# Reworking a minibinder along the strands of a hexapeptide repeat protein

The starting design was a 94-residue minibinder, modelled with two of its strands lying against two strands of its target, a bacterial transferase hexapeptide repeat protein from Helicobacteraceae. Every structure here, and every gain, loss or tie, was computed rather than measured.

Target sequence: MAIFTNNDKQTIGNSGNTSIISQGTRIKGDIVSECNLHIDGSLEGSIIAKSNVVIGKSGNVNGSINAEHLVVSGKLMGNCECSIVEILPQGRIEGEVRARELIIEKTAEFVGHSITHKDNEIKHSFDKSKNIPSNTPKKVENVGDTK

Starting binder: GEEIYGRNLFYDEPNDIAYLVLYYKNSDKVYLYAYDLKTKKLVKRILDEENYGNVRIRGEGLENEGAEPELVEDEEEAERVLKELEEYLKRIQQ

The predicted pose of the binder on its target:
């Protein structure tokens, strides 16, 4: 039965679903998710997500987050590695932010390190026209007969 | 006098710039100080609704729409800001 078959589903259709940790839930451990995550509860541990993580106003994360986009309206204490990190009004991050882009909105609080990159850090490992393939001047020669 | 409502204090490691951002309770203005550790220059940007209040940091450093940096010429202001930034930098290096 196709109730909502129009473009609205396409607009929402990243990984399709959002997992919600409601206020009052407390998790101690790790979350690995292919869905978007919305956290209004408390987490002590790590999050590895392929998509978006939102820490809502009542959300509190102590630990590490790896995601594509991180949006913080609540609190994060620890580290994150994302493509984009946004701290919304009254949101707080204390720790290290490793991202391509960090956006701090008015009244947001950030205390810590920002390690920003021009491009995705992973791409720098492979696609880097590093100017010098530092270990390659003789790769072909060394592959066959180093001895 | 002015009550600080919020404070950001962070180090942009790839660009070697330390930032102090101050939000005051009774003001629409945001004071963003940037201390370039390579050049030892301290500048500030005063952000308001015309200059848009989001602070955006990318690989090339701070991006902010329309707010022009100015050297901090008031010696007392510079000394206070630098003291806070340098104390912070000592802490994060250890």
């Amino acid at each position: 039965m196709a109730i909502f078959t129009n473009n609205d589903k396409q607009t929402i259709g990243n990984s399709g679903n959002t997992s919600i940790i409601s206020q009052g839930t407390r998790i101690k451990g790790d979350i690995v998710s292919e869905c978007n995550l919305h956290i209004d509860g408390s987490l002590e541990g790590s999050i590895i997500a392929k998509s978006n993580v939102v820490i809502g106003k009542s959300g509190n994360v102590n630990g590490s987050i790896n995601a594509e986009h991180l949006v913080v309206s609540g609190k994060l204490m620890g580290n994150c590695e994302c493509s984009i990190v946004e701290i919304l009004p009254q949101g707080r991050i204390e720790g290290e932010v490793r991202a391509r882009e960090l956006i701090i909105e008015k009244t947001a609080e950030f205390v810590g390190h920002s390690i920003t990159h021009k491009d995705n850090e992973i791409k720098h490992s492979f696609d880097k026209s590093k100017n010098i393939p530092s270990n390659t001047p003789k790769k072909v020669e060394n592959v066959g007969d180093t001895k | 006098g002015e009550e600080i409502y919020g404070r950001n204090l962070f180090y942009d490691e790839p660009n070697d710039i330390a930032y102090l951002v101050l939000y005051y309770k009774n003001s629409d203005k945001v004071y963003l100080y940037a201390y370039d550790l390579k050049t030892k220059k301290l500048v500030k940007r005063i952000l308001d609704e015309e200059n848009y209040g989001n602070v955006r940091i990318r690989g090339e450093g701070l991006e902010n729409e329309g707010a022009e940096p100015e050297l901090v010429e008031d010696e007392e202001e510079a000394e206070r800001v630098l003291k806070e930034l340098e104390e912070y930098l000592k802490r994060i290096q250890q």

Much of the interface ran from backbone to backbone. In and just after the binder's first strand, L9, Y11 and E13 hydrogen-bonded to target F110, G112 and S114. In its fifth strand, V55 and I57 paired with target I104 and L102.

Side chains filled in around this framework. Binder F10 rested on the hydrophobic target residues I104 and F110, and binder N8 hydrogen-bonded to the target backbone at A108 and F110. Binder R56 and R58 formed salt bridges with target E101, while Y88 and I92 reached from the binder's helix to target G112 and H113.

Each candidate below was made from the best design up to that point, called the reference, and compared with it. All replacements were in the binder.

## D12N

D12N was likely an improvement. The aspartate, in the first strand, had only grazed target S114. Asparagine hydrogen-bonded to both the backbone and side chain of S114, as well as to target T116, although binder R56 stopped packing against target E101.

An amide can donate hydrogen bonds as well as accept them, which may have helped in this particular setting. The candidate became the reference.

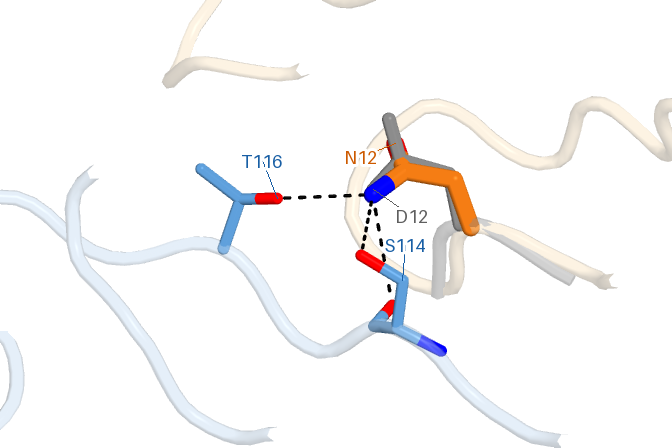
D12N beside target S114 and T116, with the old side chain in gray, the new one in orange and the target's residues in blue. Here and below, any dashes link polar atoms that lie close in one sampled model; some don't hold up in repeat predictions, and the text doesn't count them.

## G59P

G59P likely disfavored complex formation. The loop glycine had made only glancing contact with target R100 and T116, and the proline variant could not be placed reliably on the target. Proline restricts the backbone, which may have been awkward with the rest of the sequence as it then stood, but there were no dependable contacts to confirm this. The reference was kept.

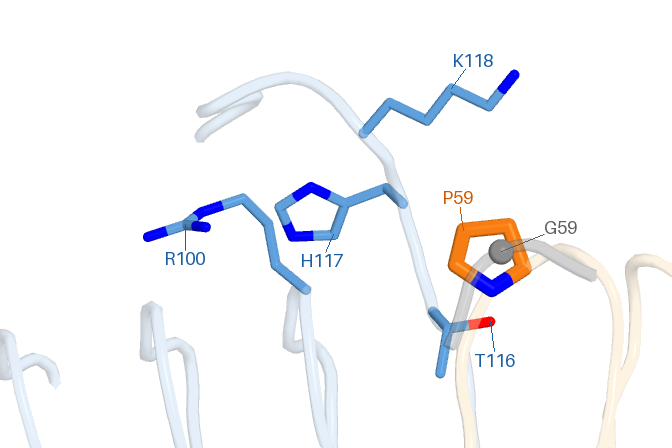
G59P with target R100, T116, H117 and K118.

## G59Q

Following G59Q, the complex showed impaired binding in the prediction. Glutamine reached from the loop to lie against target K118, a contact that glycine had lacked. That added contact did not explain the decline, and the replacement was dropped.

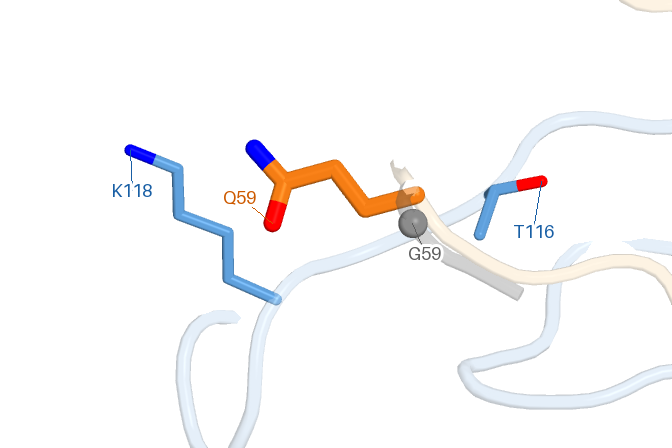
G59Q near target T116 and K118.

## R7D

R7D had essentially no predicted effect on binding to the target. The first-strand arginine had just brushed target E109, whereas aspartate formed a salt bridge with target R92 and leaned on V111. Binder V55 and R56 also gained packing against target I104 and E101, respectively.

The new charge pair looked attractive, but salt bridges often repay little more than the cost of taking their partners out of water, which may have applied here. R7 stayed.

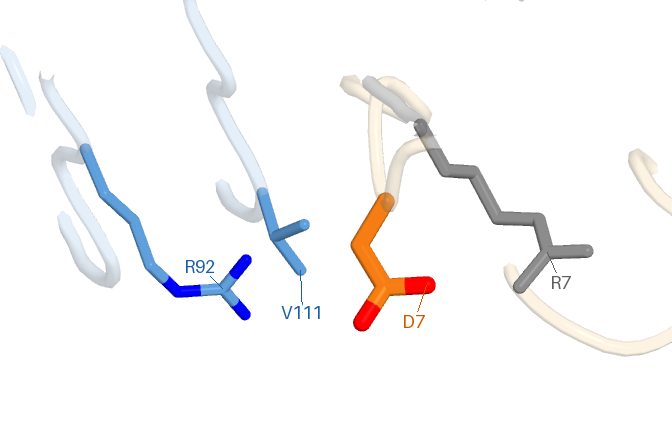
R7D alongside target R92 and V111.

## L9A, P14E, Y23R and I57M

Honestly, the mutant carrying L9A, P14E, Y23R and I57M looked like a step backward in the model. In the first strand, A9 kept leucine's backbone bond to target F110 but lost the one to G112. The loop residue E14 spread across target I115, T116 and H117, where proline had touched T116. In the second strand, R23 met target K106 instead of T107, and M57 preserved the fifth strand's pairing with target L102.

Elsewhere, binder E49 gained a salt bridge with target K106, while binder Y88 lost its hydrogen bond to target G112. The bonds lost at G112 may have outweighed the gains, though no single replacement could be blamed. None was carried forward.

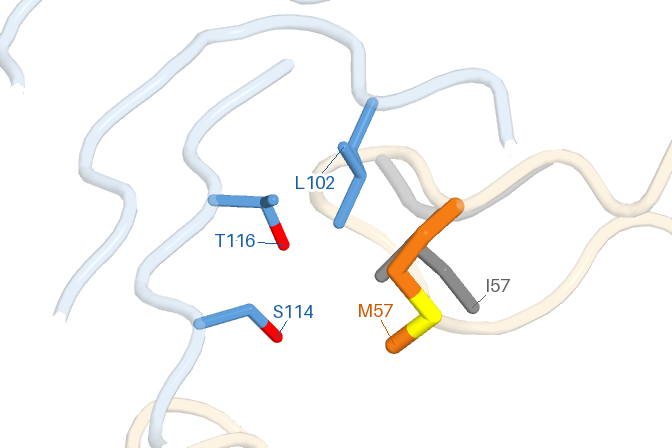
I57M with target L102, S114 and T116, the old binder overlaid on the new pose.

## L9R, R56P, R58M and Y88R

With L9R, R56P, R58M and Y88R applied, predicted binding was sharply reduced. In the reference, binder L9 had paired with target F110 and G112, binder Y88 had also bonded to G112, and binder R56 and R58 had both contacted target E101.

The candidate had no trustworthy pose. Removing both positive charges beside E101 and putting proline into a pairing strand were plausible causes, but their effects could not be separated from the rest. The set was discarded.

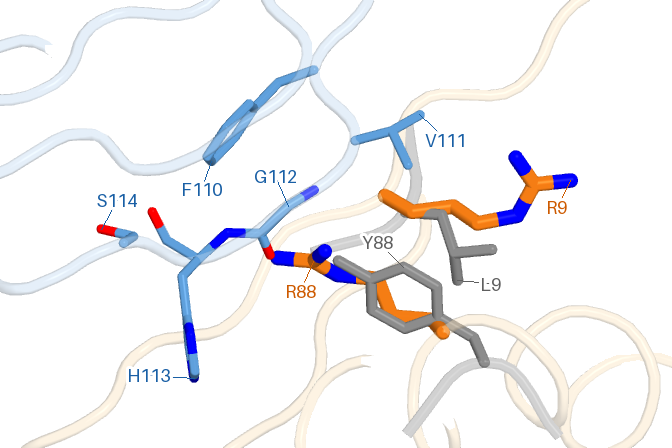
L9R and Y88R laid onto the earlier design's pose, with target F110, V111, G112, H113 and S114.

## F10W

F10W was likely a major setback. The first-strand phenylalanine had nestled against target I104 and F110, and with tryptophan the model found no convincing way to seat the binder. Both side chains are aromatic and hydrophobic, so shape was the more probable problem: the larger ring may not have fitted where the strands met. F10 remained.

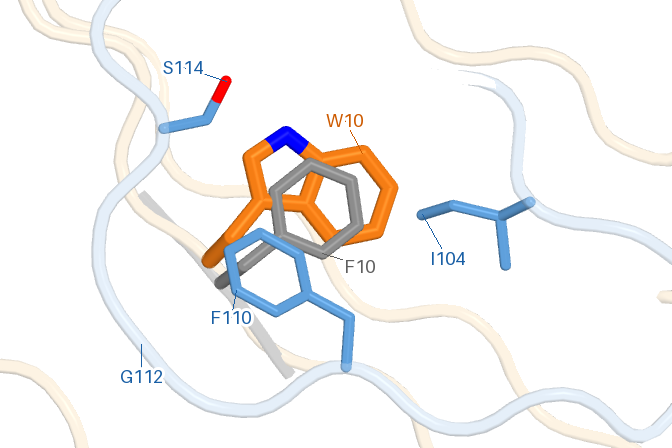
F10W laid onto the earlier design's pose, among target I104, F110, G112 and S114.

## F10W, N12Y, I57H and R58N

Together, F10W, N12Y, I57H and R58N likely disfavored complex formation strongly. Besides enlarging F10, they removed the amide that had bonded to target S114 and T116, put a polar ring opposite target L102, and took away the arginine lying against target E101.

No reliable arrangement emerged. Since F10W had been very damaging alone, this candidate said little about its companions, and the reference stood.

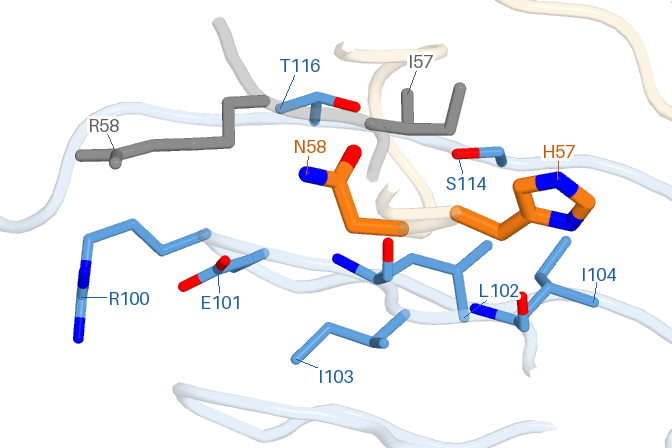
I57H and R58N laid onto the earlier design's pose, with target residues including E101, L102, I104 and T116.

## N8H

Following N8H, the complex showed severely impaired binding in the prediction. The first-strand asparagine had bonded to the target backbone at A108 and F110 while resting against E109. With histidine, the binder's position became uncertain.

Histidine can form hydrogen bonds too, but its bulkier ring presumably could not reproduce the small amide's geometry so close to the target backbone. N8 was retained.

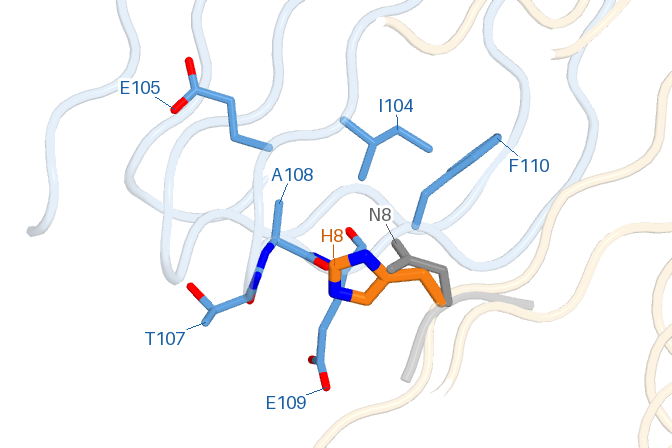
N8H laid onto the earlier design's pose, with target residues including A108, E109 and F110.

## F10Y, V55F, I57L and R58K

The computed verdict on F10Y, V55F, I57L and R58K was strongly unfavorable. The original residues had covered target I104, F110, L102 and E101, and the variant could not be docked with any certainty.

Several of these swaps would ordinarily count as conservative. An added hydroxyl at binder position 10 or a ring at 55 may nevertheless have crowded the hydrophobic patch, although neither was tested alone. The reference was unchanged.

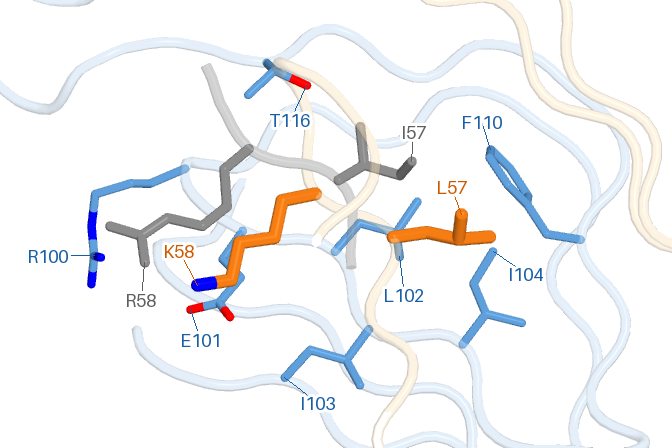
I57L and R58K laid onto the earlier design's pose, with target residues including E101, L102, I104 and F110.

## Y11Q, Y23N, V55L and G59P

Honestly, the mutant combining Y11Q, Y23N, V55L and G59P looked like an improvement in the model. Binder Q11 kept the backbone bonds to target G112 and S114 but gave up tyrosine's packing against H113. Binder N23 only skimmed target K106, where tyrosine had rested on T107. Binder L55 held its backbone pairing with target I104 and now packed against it too, while binder P59 settled onto target T116 and H117.

Nearby, binder N8 traded its contacts with target A108 and E109 for one with I104, and binder F10 slipped off that isoleucine.

Leucine's longer hydrophobic reach may have helped, but the credit belonged to the group. G59P had hurt on its own, so either its effect depended on the other replacements or they outweighed it. All four entered the new reference.

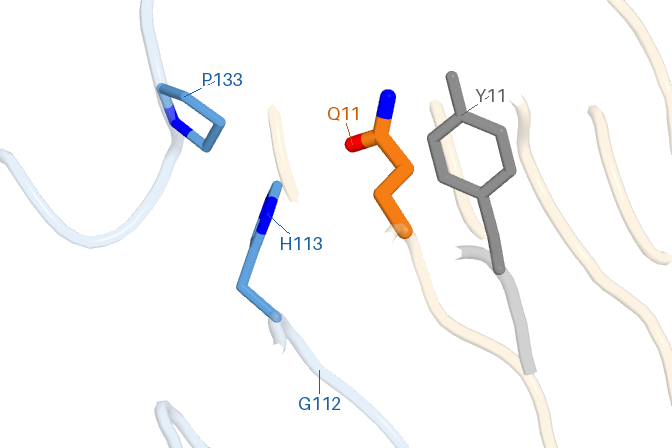
Y11Q with target G112, H113 and P133.

## N12D

With N12D applied, binding was predicted to be enhanced. This restored the starting aspartate, which only brushed target S114, where asparagine had both packed and hydrogen-bonded. Binder P14 gained contact with target I115, and binder I57 reached target I104 as binder N8 left it.

In this reference, the asparagine had already lost its bond to target T116, so giving up the amide may have cost little while packing improved elsewhere. The preference at position 12 appeared to depend on the surrounding sequence. D12 was carried forward.

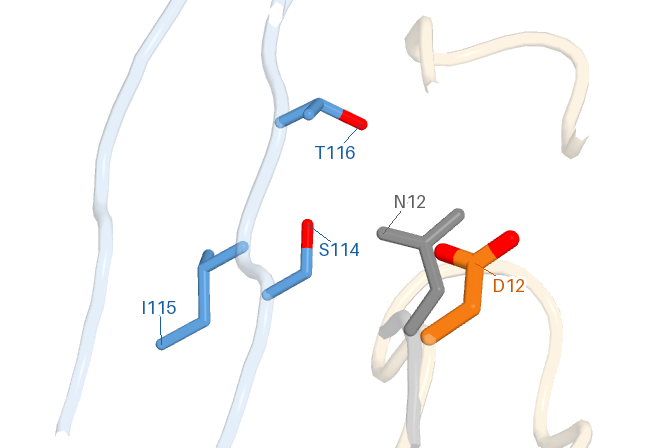
N12D beside target S114, I115 and T116.

## N8Y, F10I, N54Y and I57Y

The combination of N8Y, F10I, N54Y and I57Y was likely a large setback. Binder N8 had bonded to the backbone of target F110, and binder F10 had lain against F110 and G112. Binder N54 had touched target I103 and E105, and binder I57 had covered target L102 and I104.

No credible pose survived. Three new tyrosines and the loss of the phenyl ring may have spoiled a close fit, but individual effects were unresolved. The set was rejected.

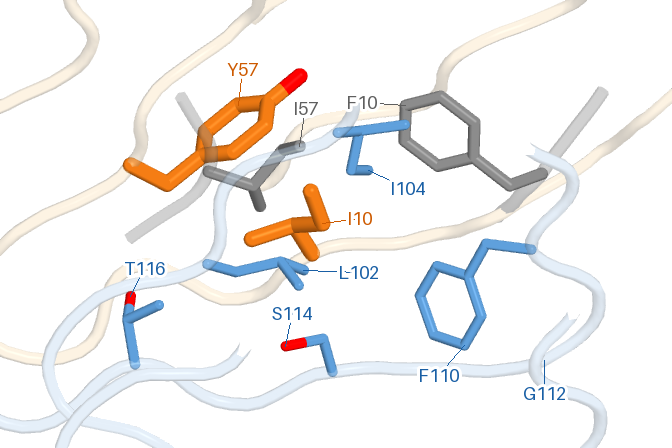
I57Y and F10I with target L102, I104, F110, G112, S114 and T116.

## Y88F

Y88F likely favored complex formation. In the reference, this helix tyrosine touched target G112 but no longer hydrogen-bonded to it. Phenylalanine kept the contact and added target V111.

Removing a hydroxyl with no partner on the target probably let the ring sit more comfortably against this small nonpolar surface. The candidate became the reference.

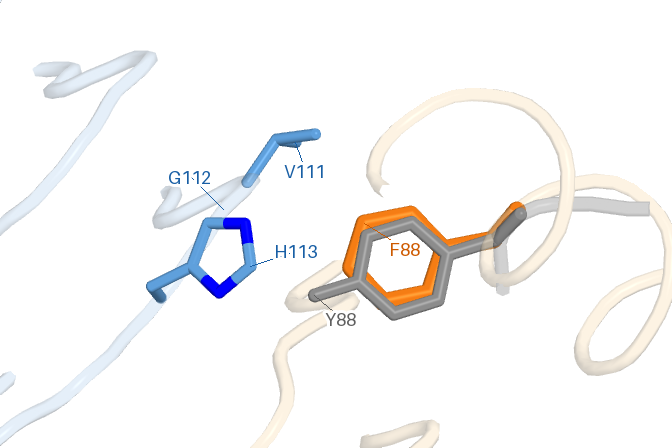
Y88F with target V111, G112 and H113.

## N54R

Following N54R, the complex showed about the same predicted binding. Arginine lay against target I103 and E105 from its loop, just as asparagine had, and formed no salt bridge with the glutamate. Binder R56 shifted its packing from target I103 to E101. The extra length and charge seemed to add little, so N54 stayed.

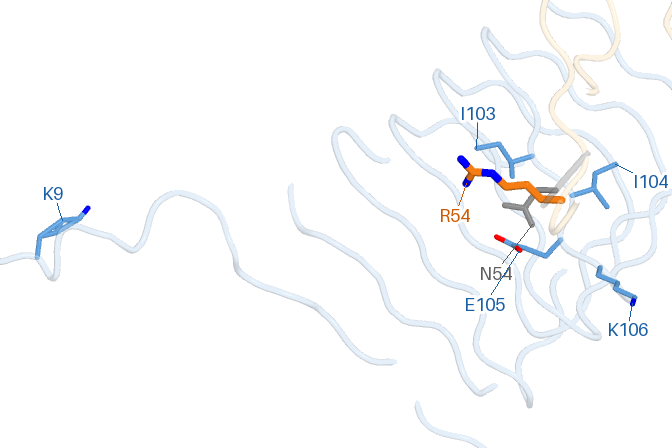
N54R with target K9, I103, I104, E105 and K106.

## The final design and what the target wants

The best design was the Y88F candidate, which differed from the start by Y11Q, Y23N, V55L, G59P and Y88F. It ranked far above the starting design, and its interface was predicted with confidence.

Final binder: GEEIYGRNLFQDEPNDIAYLVLNYKNSDKVYLYAYDLKTKKLVKRILDEENYGNLRIRPEGLENEGAEPELVEDEEEAERVLKELEEFLKRIQQ

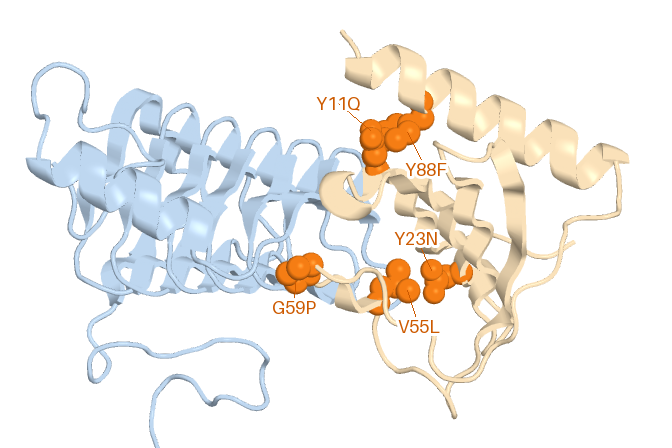
The whole final complex, with the target in pale blue, the binder in pale orange and side chains that differ from the start as orange spheres.

The predictions favored a binder that paired with both target strands, using the backbone of positions 9, 11 and 13 along target F110, G112 and S114, and of positions 55 and 57 along target I104 and L102. The clearest side-chain preferences were a small amide at binder position 8 and a plain phenyl ring at 10, since enlarging either alone was very costly.

Around these, the best design placed aliphatic L55 and I57 against target I104 and L102, a nonpolar ring at 88 against target V111 and G112, and arginines at 56 and 58 beside target E101. Binder positions 7 and 54 each tolerated a change of charge, whereas choices at 12 and 59 had to be judged in context.

The predictions argued against extra bulk at 8 and 10 and, less directly, against large rings or proline in the fifth strand. They also gave no reason to chase contacts for their own sake, since a new salt bridge or loop contact did not reliably improve a design.